User: The target is a MoaD/ThiS family protein from an unclassified Phenylobacterium, and the binder is a 65-residue minibinder.
Target sequence: MTSDSVDLAEPPRARAGAIARVLFFGRLADLFGRSMSVIIPAEGCAVSDLRIRIAATVEGGAEALGQPGVRVAVDQLMACGDPWVSPGQDVAFLPAFSGG
Starting binder sequence: MSRREREALEMLEEILKNAVEDGLSIRQLELIANVAIEDTGYDSKPFYEIMDKHKAIKEEKDRLQ

A model of the two together, with the target as the first chain:
């Protein structure tokens, strides 16, 4: 059994497609910033798992992402249910437009 | 035009401006605008004009690359 972890220590750039680019708009960007690179498993993860990781980055994150009318797009498709996110895809969180 | 429609238009314009700055594709800009229309129910000319404005800005930005 090889225990050499050198191959696990790759250069600083994102490796093996284990990064999802997450974009935030409107009031969500005020809280999370305009974008975030989120480490995800090489096989991907569900949007719900991604929400948990994002929410943990700032105080009030879970409340902000859970507000009615917040929409999620994976690449060029609106999320329906709890879709899968693969490394290299864009995930955009959109605020409610009609939340008075 | 109602106050709510004006507020939604202002929000959409800001979001599309930031989306262009963040490198989103023409199709992603269309997706965002369609979400705004669907969410608000304001299927009106100003929403399409703002979408088209930012698509044109994106096209010019892509040409200069």
């Amino acid at each position: 059994m090889t225990s050499d972890s050198v191959d696990l220590a790759e250069p600083p750039r994102a490796r093996a497609g284990a990064i999802a680019r997450v974009l935030f708009f409107g009031r969500l960007a005020d809280l999370f910033g305009r974008s975030m690179s989120v480490i995800i498993p090489a096989e991907g993860c569900a949007v719900s798992d991604l929400r948990i990781r994002i929410a943990a980055t700032v105080e009030g994150g879970a409340e902000a992402l859970g507000q009615p009318g917040v929409r999620v797009a994976v690449d060029q498709l609106m999320a329906c249910g709890d879709p899968w996110v693969s490394p290299g895809q864009d995930v955009a969180f959109l605020p409610a437009f009609s939340g008075g | 035009m109602s106050r709510r429609e004006r507020e939604a238009l202002e929000m959409l314009e800001e979001i599309l401006k930031n989306a262009v700055e963040d490198g989103l594709s023409i199709r992603q800009l269309e997706l965002i605008a369609n979400v705004a229309i669907e969410d608000t129910g304001y299927d009106s000319k100003p929403f399409y004009e703002i979408m088209d404005k930012h698509k044109a800005i994106k096209e010019e930005k892509d040409r200069l690359q």
Structures and outcomes here are all computed, not measured: each binding change is a structure prediction model's judgement of that variant's interface. For the first trial, tell me whether the binder variant with Gln28 to Arg and Asp39 to Glu gains or loses affinity for the target.

Reply: It is predicted to lose affinity, by a large margin, so the starting design remains the parent. Both residues are on the binder's second helix. Gln28 lies against the target's Gln76; Arg28 reaches further and adds a salt bridge with the target's Asp90. Asp39 only grazes the loop at Ala96 to Ser98, and Glu39 settles on Ala96. A backbone hydrogen bond from the binder's Asp22 to the target's Arg21 disappears. The new salt bridge evidently doesn't compensate, but the pair can't be separated.

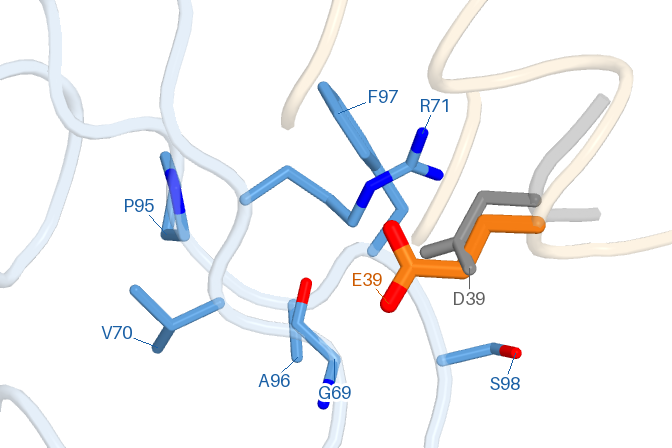
Asp39 to Glu in the binder, near the target's Arg71, Ala96, Phe97 and Ser98; the old side chain is gray, the new one orange and the target's residues blue. Dashes in these pictures mark polar contacts in a single prediction; the discussion ignores those that don't recur across predictions.

User: Does combining Met11 to Leu with Ala19 to Pro undermine what the parent already does well?

Reply: Yes, the model expects it to, and badly; neither replacement is kept. On the first helix, Met11 rests on the target's Phe97 and Ala19 on its Phe25. In the variant, neither new side chain is placed with confidence. Proline commonly disrupts helices, so Pro19 is a likely suspect, though nothing here isolates it from Leu11.

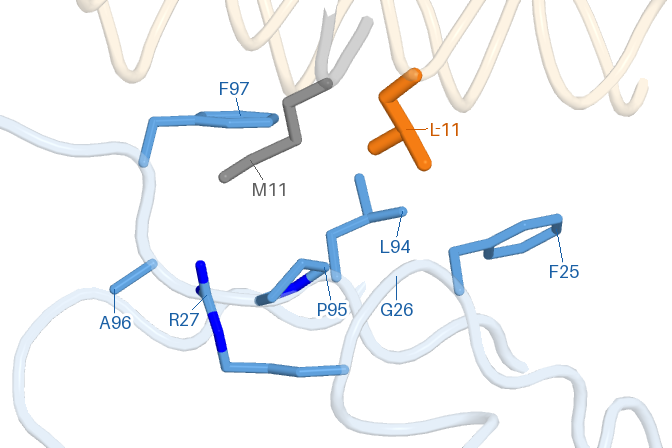
Met11 to Leu in the binder, near the target's Phe25, Arg27, Pro95 and Phe97.

User: For Ile32 to Leu alone, which way does binding go?

Reply: Sharply downward, by prediction, and Ile32 stays. It sits on the second helix against the target's Leu94, while the model cannot settle where Leu32 goes. Leucine is just as greasy and has the same number of atoms, so neither polarity nor bulk accounts for the drop. The contacts leave it unexplained.

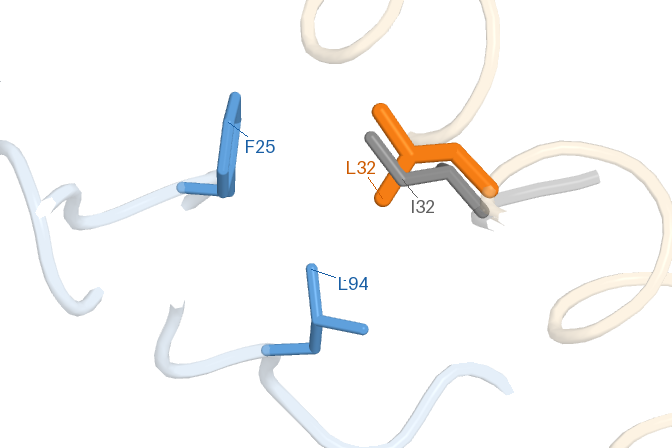
Ile32 to Leu in the binder, near the target's Phe25 and Leu94.

User: Would Glu21 to Lys leave the binder holding the target any differently from the parent?

Reply: Yes, much more weakly, according to the model, so the parent is unchanged. On the first helix, Glu21 forms a salt bridge with the target's Arg34. Lys21 puts a second positive charge beside that arginine, and the likely reason for the loss is that attraction becomes repulsion. The binder's Ser25 also loses its hydrogen bond to the target's Gln76.

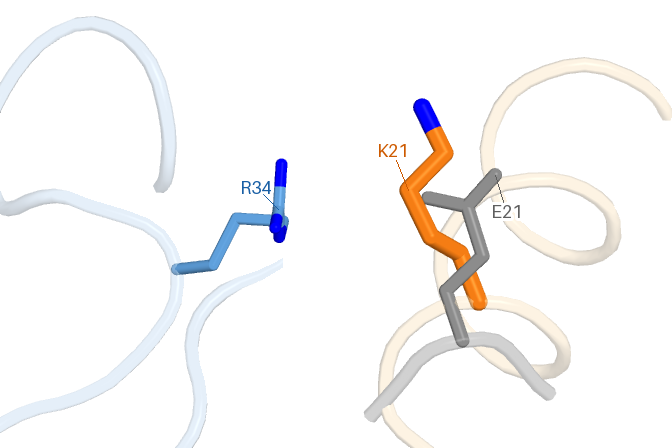
Glu21 to Lys in the binder, near the target's Arg34.

User: True or false: Met11 to Tyr would cost the binder some of its binding.

Reply: True, as predicted; binding is lost, though not drastically, and Met11 stays. Tyr11 actually touches more of the target: it lies against Gly26, Pro95 and Phe97 and hydrogen-bonds to Arg27. Meanwhile, Asp22's backbone hydrogen bond to the target's Arg21 goes. That may be part of the price, but the contacts don't clearly explain why a busier residue does worse.

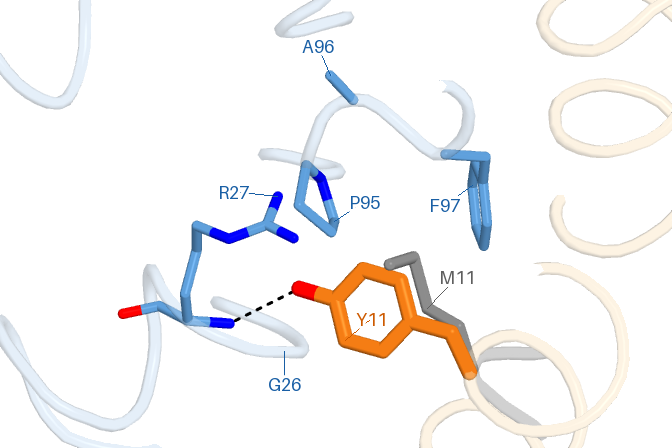
Met11 to Tyr in the binder, near the target's Gly26, Arg27, Pro95 and Phe97.

User: Does the variant with Leu24 to Lys gain or lose affinity?

Reply: It loses a great deal of affinity in the prediction, and the parent stands. Leu24 is in the loop after the first helix, nestled against the target's Leu23 and Phe25. Lys24 has no dependable position in the model. A charged side chain is probably a poor substitute for a greasy one beside those two residues.

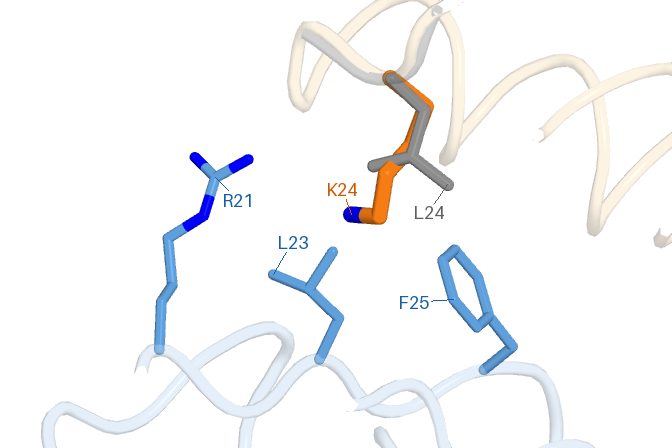
Leu24 to Lys in the binder, laid onto the earlier design's pose, near the target's Arg21, Leu23 and Phe25.

User: Does the pair Ser25 to Thr and Ala36 to Phe undermine the parent's strengths?

Reply: Yes, severely, by the model's reckoning, and neither replacement is carried forward. Ser25, in the loop, hydrogen-bonds to the target's Gln76, and Ala36, on the second helix, sits against its Phe97. Both new residues are left without a trustworthy placement. Phe36 is far bulkier than alanine and may not fit, but this trial alone can't clear Thr25.

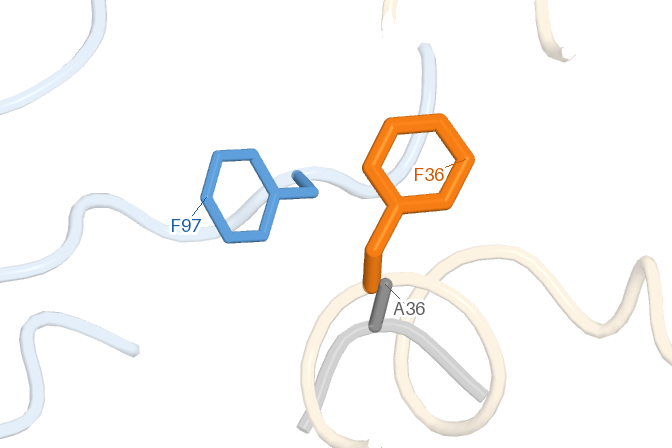
Ala36 to Phe in the binder, near the target's Phe97.

User: Which direction does binding take with Ile32 to Val and Thr40 to Ala together?

Reply: Steeply down, in the prediction, so both original residues stay. Ile32 covers the target's Leu94 and Thr40 touches its Phe97, both from the second helix. Val32 and Ala40 are each smaller, and neither is confidently positioned. Lost bulk is a plausible cause, with the blame unassigned between them.

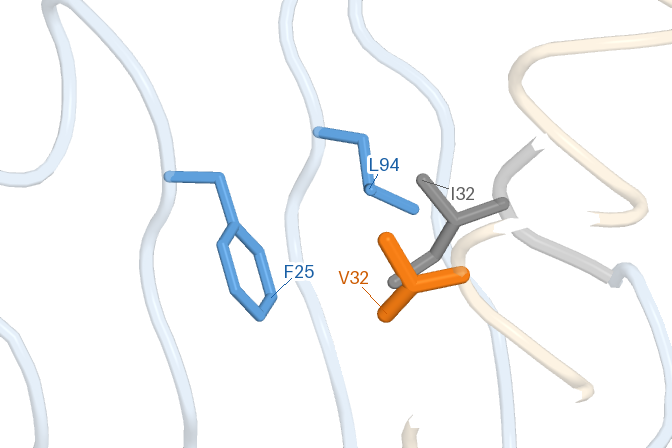
Ile32 to Val in the binder, near the target's Phe25 and Leu94.

User: Would Met11 to Leu with Thr40 to Asn make the binder hold the target any differently?

Reply: Yes, more weakly, the model suggests, though this isn't one of the large losses. The parent is kept. Leu11 still lies on the target's Phe97, as Met11 does, whereas Asn40 has only a glancing touch on Phe97 and Ser98 where Thr40 has a firmer one. Ser25's hydrogen bond to the target's Gln76 also vanishes. Asn40's greater polarity may suit Phe97 less, but the two replacements aren't tested apart.

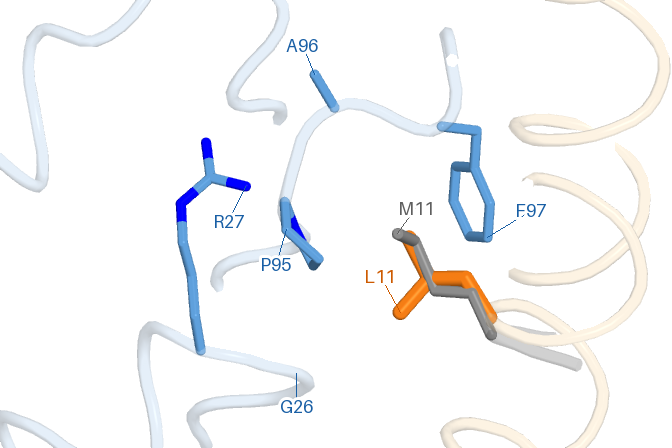
Met11 to Leu in the binder, near the target's Arg27, Pro95 and Phe97.

User: True or false: Asp22 to Glu plus Ser25 to Thr would cost the binder some of its binding.

Reply: False; binding is predicted to improve, and the variant with Glu22 and Thr25 becomes the new parent. The listed contacts hardly move: residue 22, at the end of the first helix, keeps its backbone hydrogen bond to the target's Arg21, and residue 25 keeps its hydrogen bond to Gln76. They therefore don't explain the gain or show which replacement brings it. Thr25 is at least tolerated here.

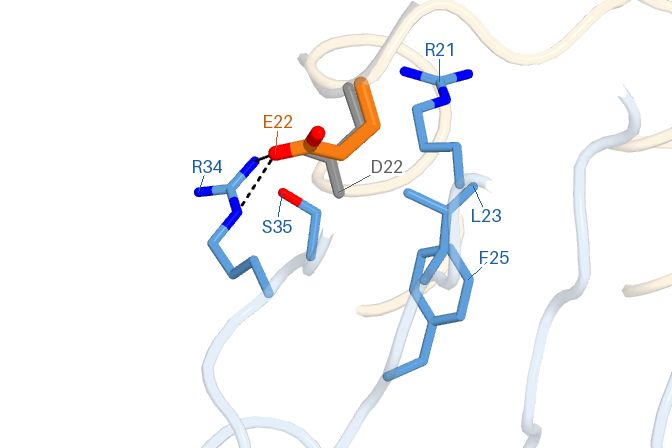
Asp22 to Glu in the binder, near the target's Arg21, Leu23 and Arg34.

User: On that new parent, does Gln28 to Trp gain or lose affinity?

Reply: It gains affinity in the prediction, so Trp28 joins Glu22 and Thr25 in the parent. Gln28 touches the target's Gln76 and hydrogen-bonds to the backbone of Asp75. Trp28 spreads over Ala73, Asp75, Gln76, Asp90 and Ala92, and the neighbouring Leu31 now reaches Ala73 too. The probable reason is size: a broad aromatic side chain covers more of this surface. As the only replacement, it earns the credit.

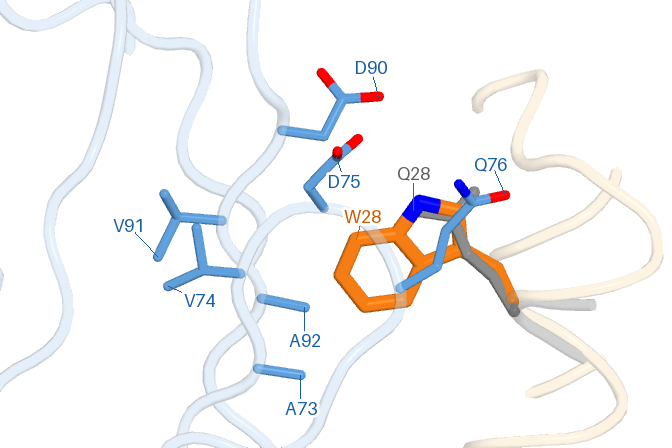
Gln28 to Trp in the binder, near the target's Ala73, Asp75, Gln76, Asp90 and Ala92.

User: Does Glu22 to Asp, which restores the starting residue, together with Lys45 to Ser undermine the parent?

Reply: No, the model has it building on the parent. Asp22 and Ser45 are carried forward alongside Thr25 and Trp28. Glu22 has salt bridges with the target's Arg21 and Arg34; Asp22 keeps only the one with Arg34. Residue 45, on the third helix, has no steady target contact before or after. Elsewhere, Met11 gains Pro95 and Ile15 gains Gly26, while Asn18 and Ala19 let go of Phe25. With contacts both won and lost, the cause stays open.

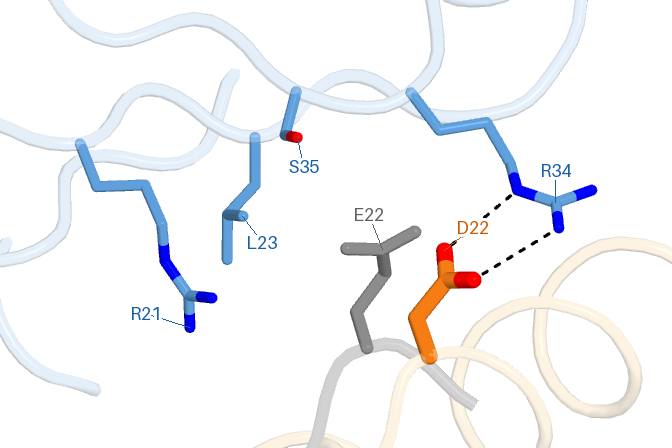
Glu22 to Asp in the binder, near the target's Arg21, Leu23 and Arg34.

User: What direction does binding take with Asn18 to Trp?

Reply: Strongly downward, as modelled, and Asn18 stays. On the first helix, Asn18 hydrogen-bonds to the target's Arg34. Trp18 touches Arg34 and Ala29 but doesn't make that bond, and Met11 loses Pro95. Giving up a polar partner for bulk is the likely cost, so the tryptophan that helps at position 28 does not help here.

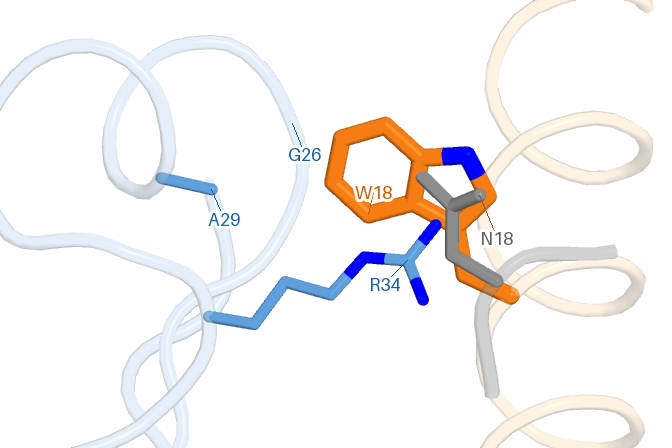
Asn18 to Trp in the binder, near the target's Gly26, Ala29 and Arg34.

User: Would Leu12 to Asp with Ala36 to Ile change how strongly the binder holds the target?

Reply: Yes, it is predicted to hold much more weakly, so the parent doesn't change. Leu12 presses on the target's Phe97 from the first helix; Asp12 has no steady contact at all. Ile36 still touches Phe97, as Ala36 does. Met11 loses Phe97 and Ile15 loses Phe25, despite a new salt bridge between Asp39 and the target's Arg71. A charged residue facing an aromatic one is the likelier fault, though Ile36 isn't cleared.

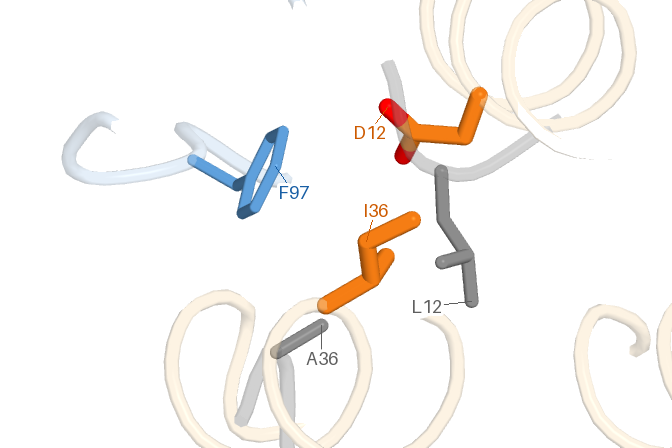
Leu12 to Asp and Ala36 to Ile in the binder, near the target's Phe97.

User: True or false: Ile15 to Val with the binder's Arg27 to Asn would cost some binding.

Reply: True; the model forecasts a large loss, and neither is adopted. Ile15, on the first helix, touches the target's Phe25, Gly26, Pro95 and Phe97; the smaller Val15 no longer reaches Gly26. On the second helix, Asn27 keeps the contact with Gln76 and even adds a hydrogen bond. Trp28 loses Leu23, and Ile32 loses Phe25. Less greasy bulk at position 15 may matter, but the effects of the two remain tangled.

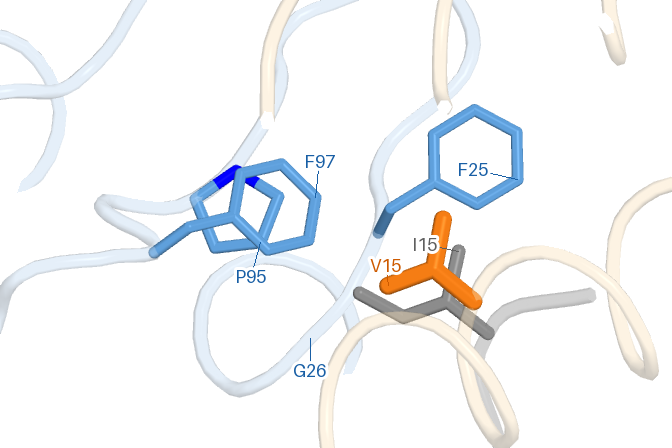
Ile15 to Val in the binder, near the target's Phe25, Gly26, Pro95 and Phe97.

User: Does Asp39 to Arg gain or lose affinity?

Reply: It loses affinity in the prediction, a clear but not extreme drop, and Asp39 stays. In this parent, Asp39's side chain hydrogen-bonds to the backbone of the target's Phe97 and Ser98. Arg39 gives that up and places its positive charge near the target's Arg71, so repulsion probably contributes.

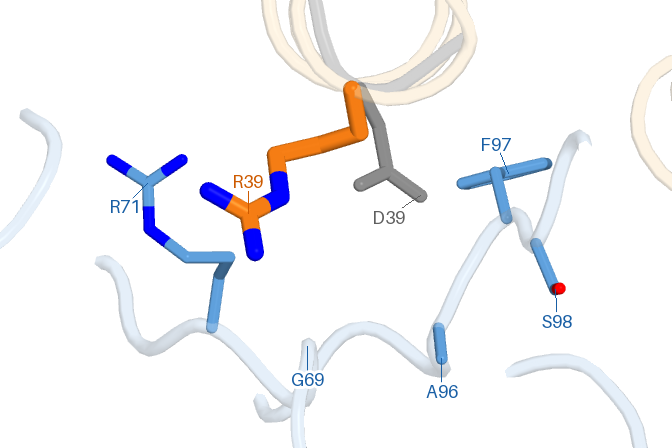
Asp39 to Arg in the binder, near the target's Arg71, Ala96, Phe97 and Ser98.

User: Does pairing Glu21 to Lys with Asp39 to Ile undermine the parent?

Reply: Yes, the model predicts weaker binding, and the parent is retained. Lys21 again faces the target's Arg34 with like charge. Ile39 touches Arg71 but can't replace Asp39's side-chain hydrogen bonds to the Phe97 and Ser98 backbone. Glu38 also loses its salt bridge with Arg71, and Asn18 its hydrogen bond to Arg34. Lost charge pairing is a reasonable explanation, with the shares of the two replacements unknown.

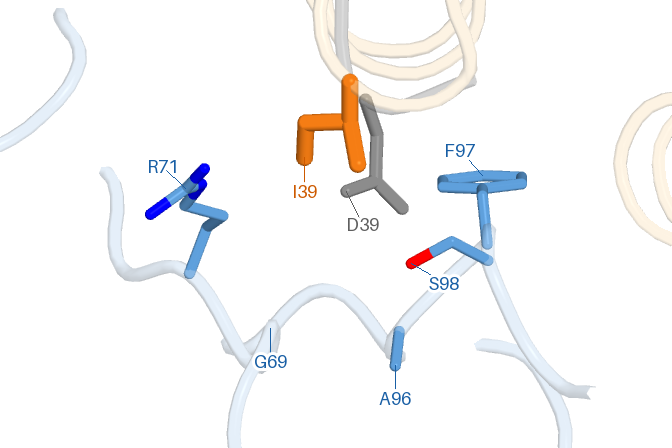
Asp39 to Ile in the binder, near the target's Arg71, Ala96, Phe97 and Ser98.

User: Which design comes out best, and how does it differ from the start?

Reply: The best is the parent with Thr25, Trp28 and Ser45; Asp22 is back to its starting identity. It is predicted to bind far better than the starting design, though whether it really binds is unknown.
Best binder sequence: MSRREREALEMLEEILKNAVEDGLTIRWLELIANVAIEDTGYDSSPFYEIMDKHKAIKEEKDRLQ

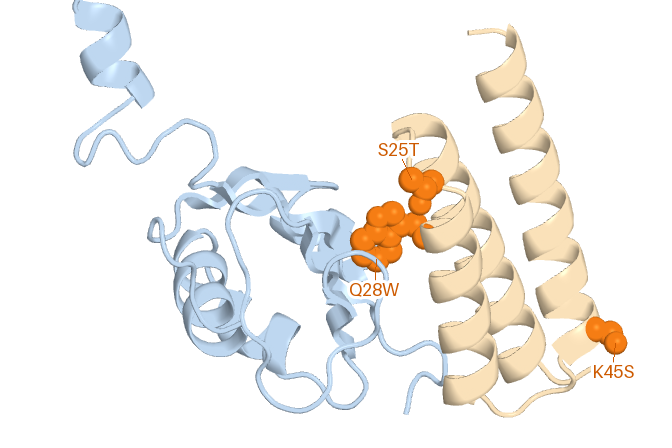
The whole complex, with the target pale blue, the binder pale orange, and the side chains that differ from the start, at positions 25, 28 and 45, as orange spheres.

User: So what does this target want from a binder?

Reply: The predictions favor a greasy core bordered by well-placed negative charge. Met11, Leu12, Ile15, Leu24, Ile32, Val35 and Ala36 form that core against the target's Phe25, Leu94, Phe97 and their neighbours. Leu24 should stay greasy, since lysine alone is very costly there. Ile32 is exacting: even leucine fails. Met11 is favored over tyrosine, while leucine there has only been tried in company. The warnings against Asp12, Val15 and Phe36 also come from paired trials, so they are weaker.

Around the core, the target's Arg34 and Arg71 call for acidic partners. Glu21 and Asp22 serve Arg34, and Glu38 serves Arg71. Lysine at 21 is harmful on its own. Asp39 suits the Phe97 and Ser98 backbone; arginine alone is worse there, and glutamate and isoleucine appear only in losing pairs. Asn18 offers Arg34 a polar partner that tryptophan doesn't replace.

Position 28 wants a broad aromatic side chain, and Trp28 is the clearest single gain. Position 25 wants a small hydroxyl residue to bond with Gln76; threonine works, but its advantage over serine is never isolated. Nor is the benefit of Ser45, which has no steady contact with the target. Above all, avoid positive charge near the target's arginines and charged side chains against its greasy patch, and don't assume that an extra contact means a better design.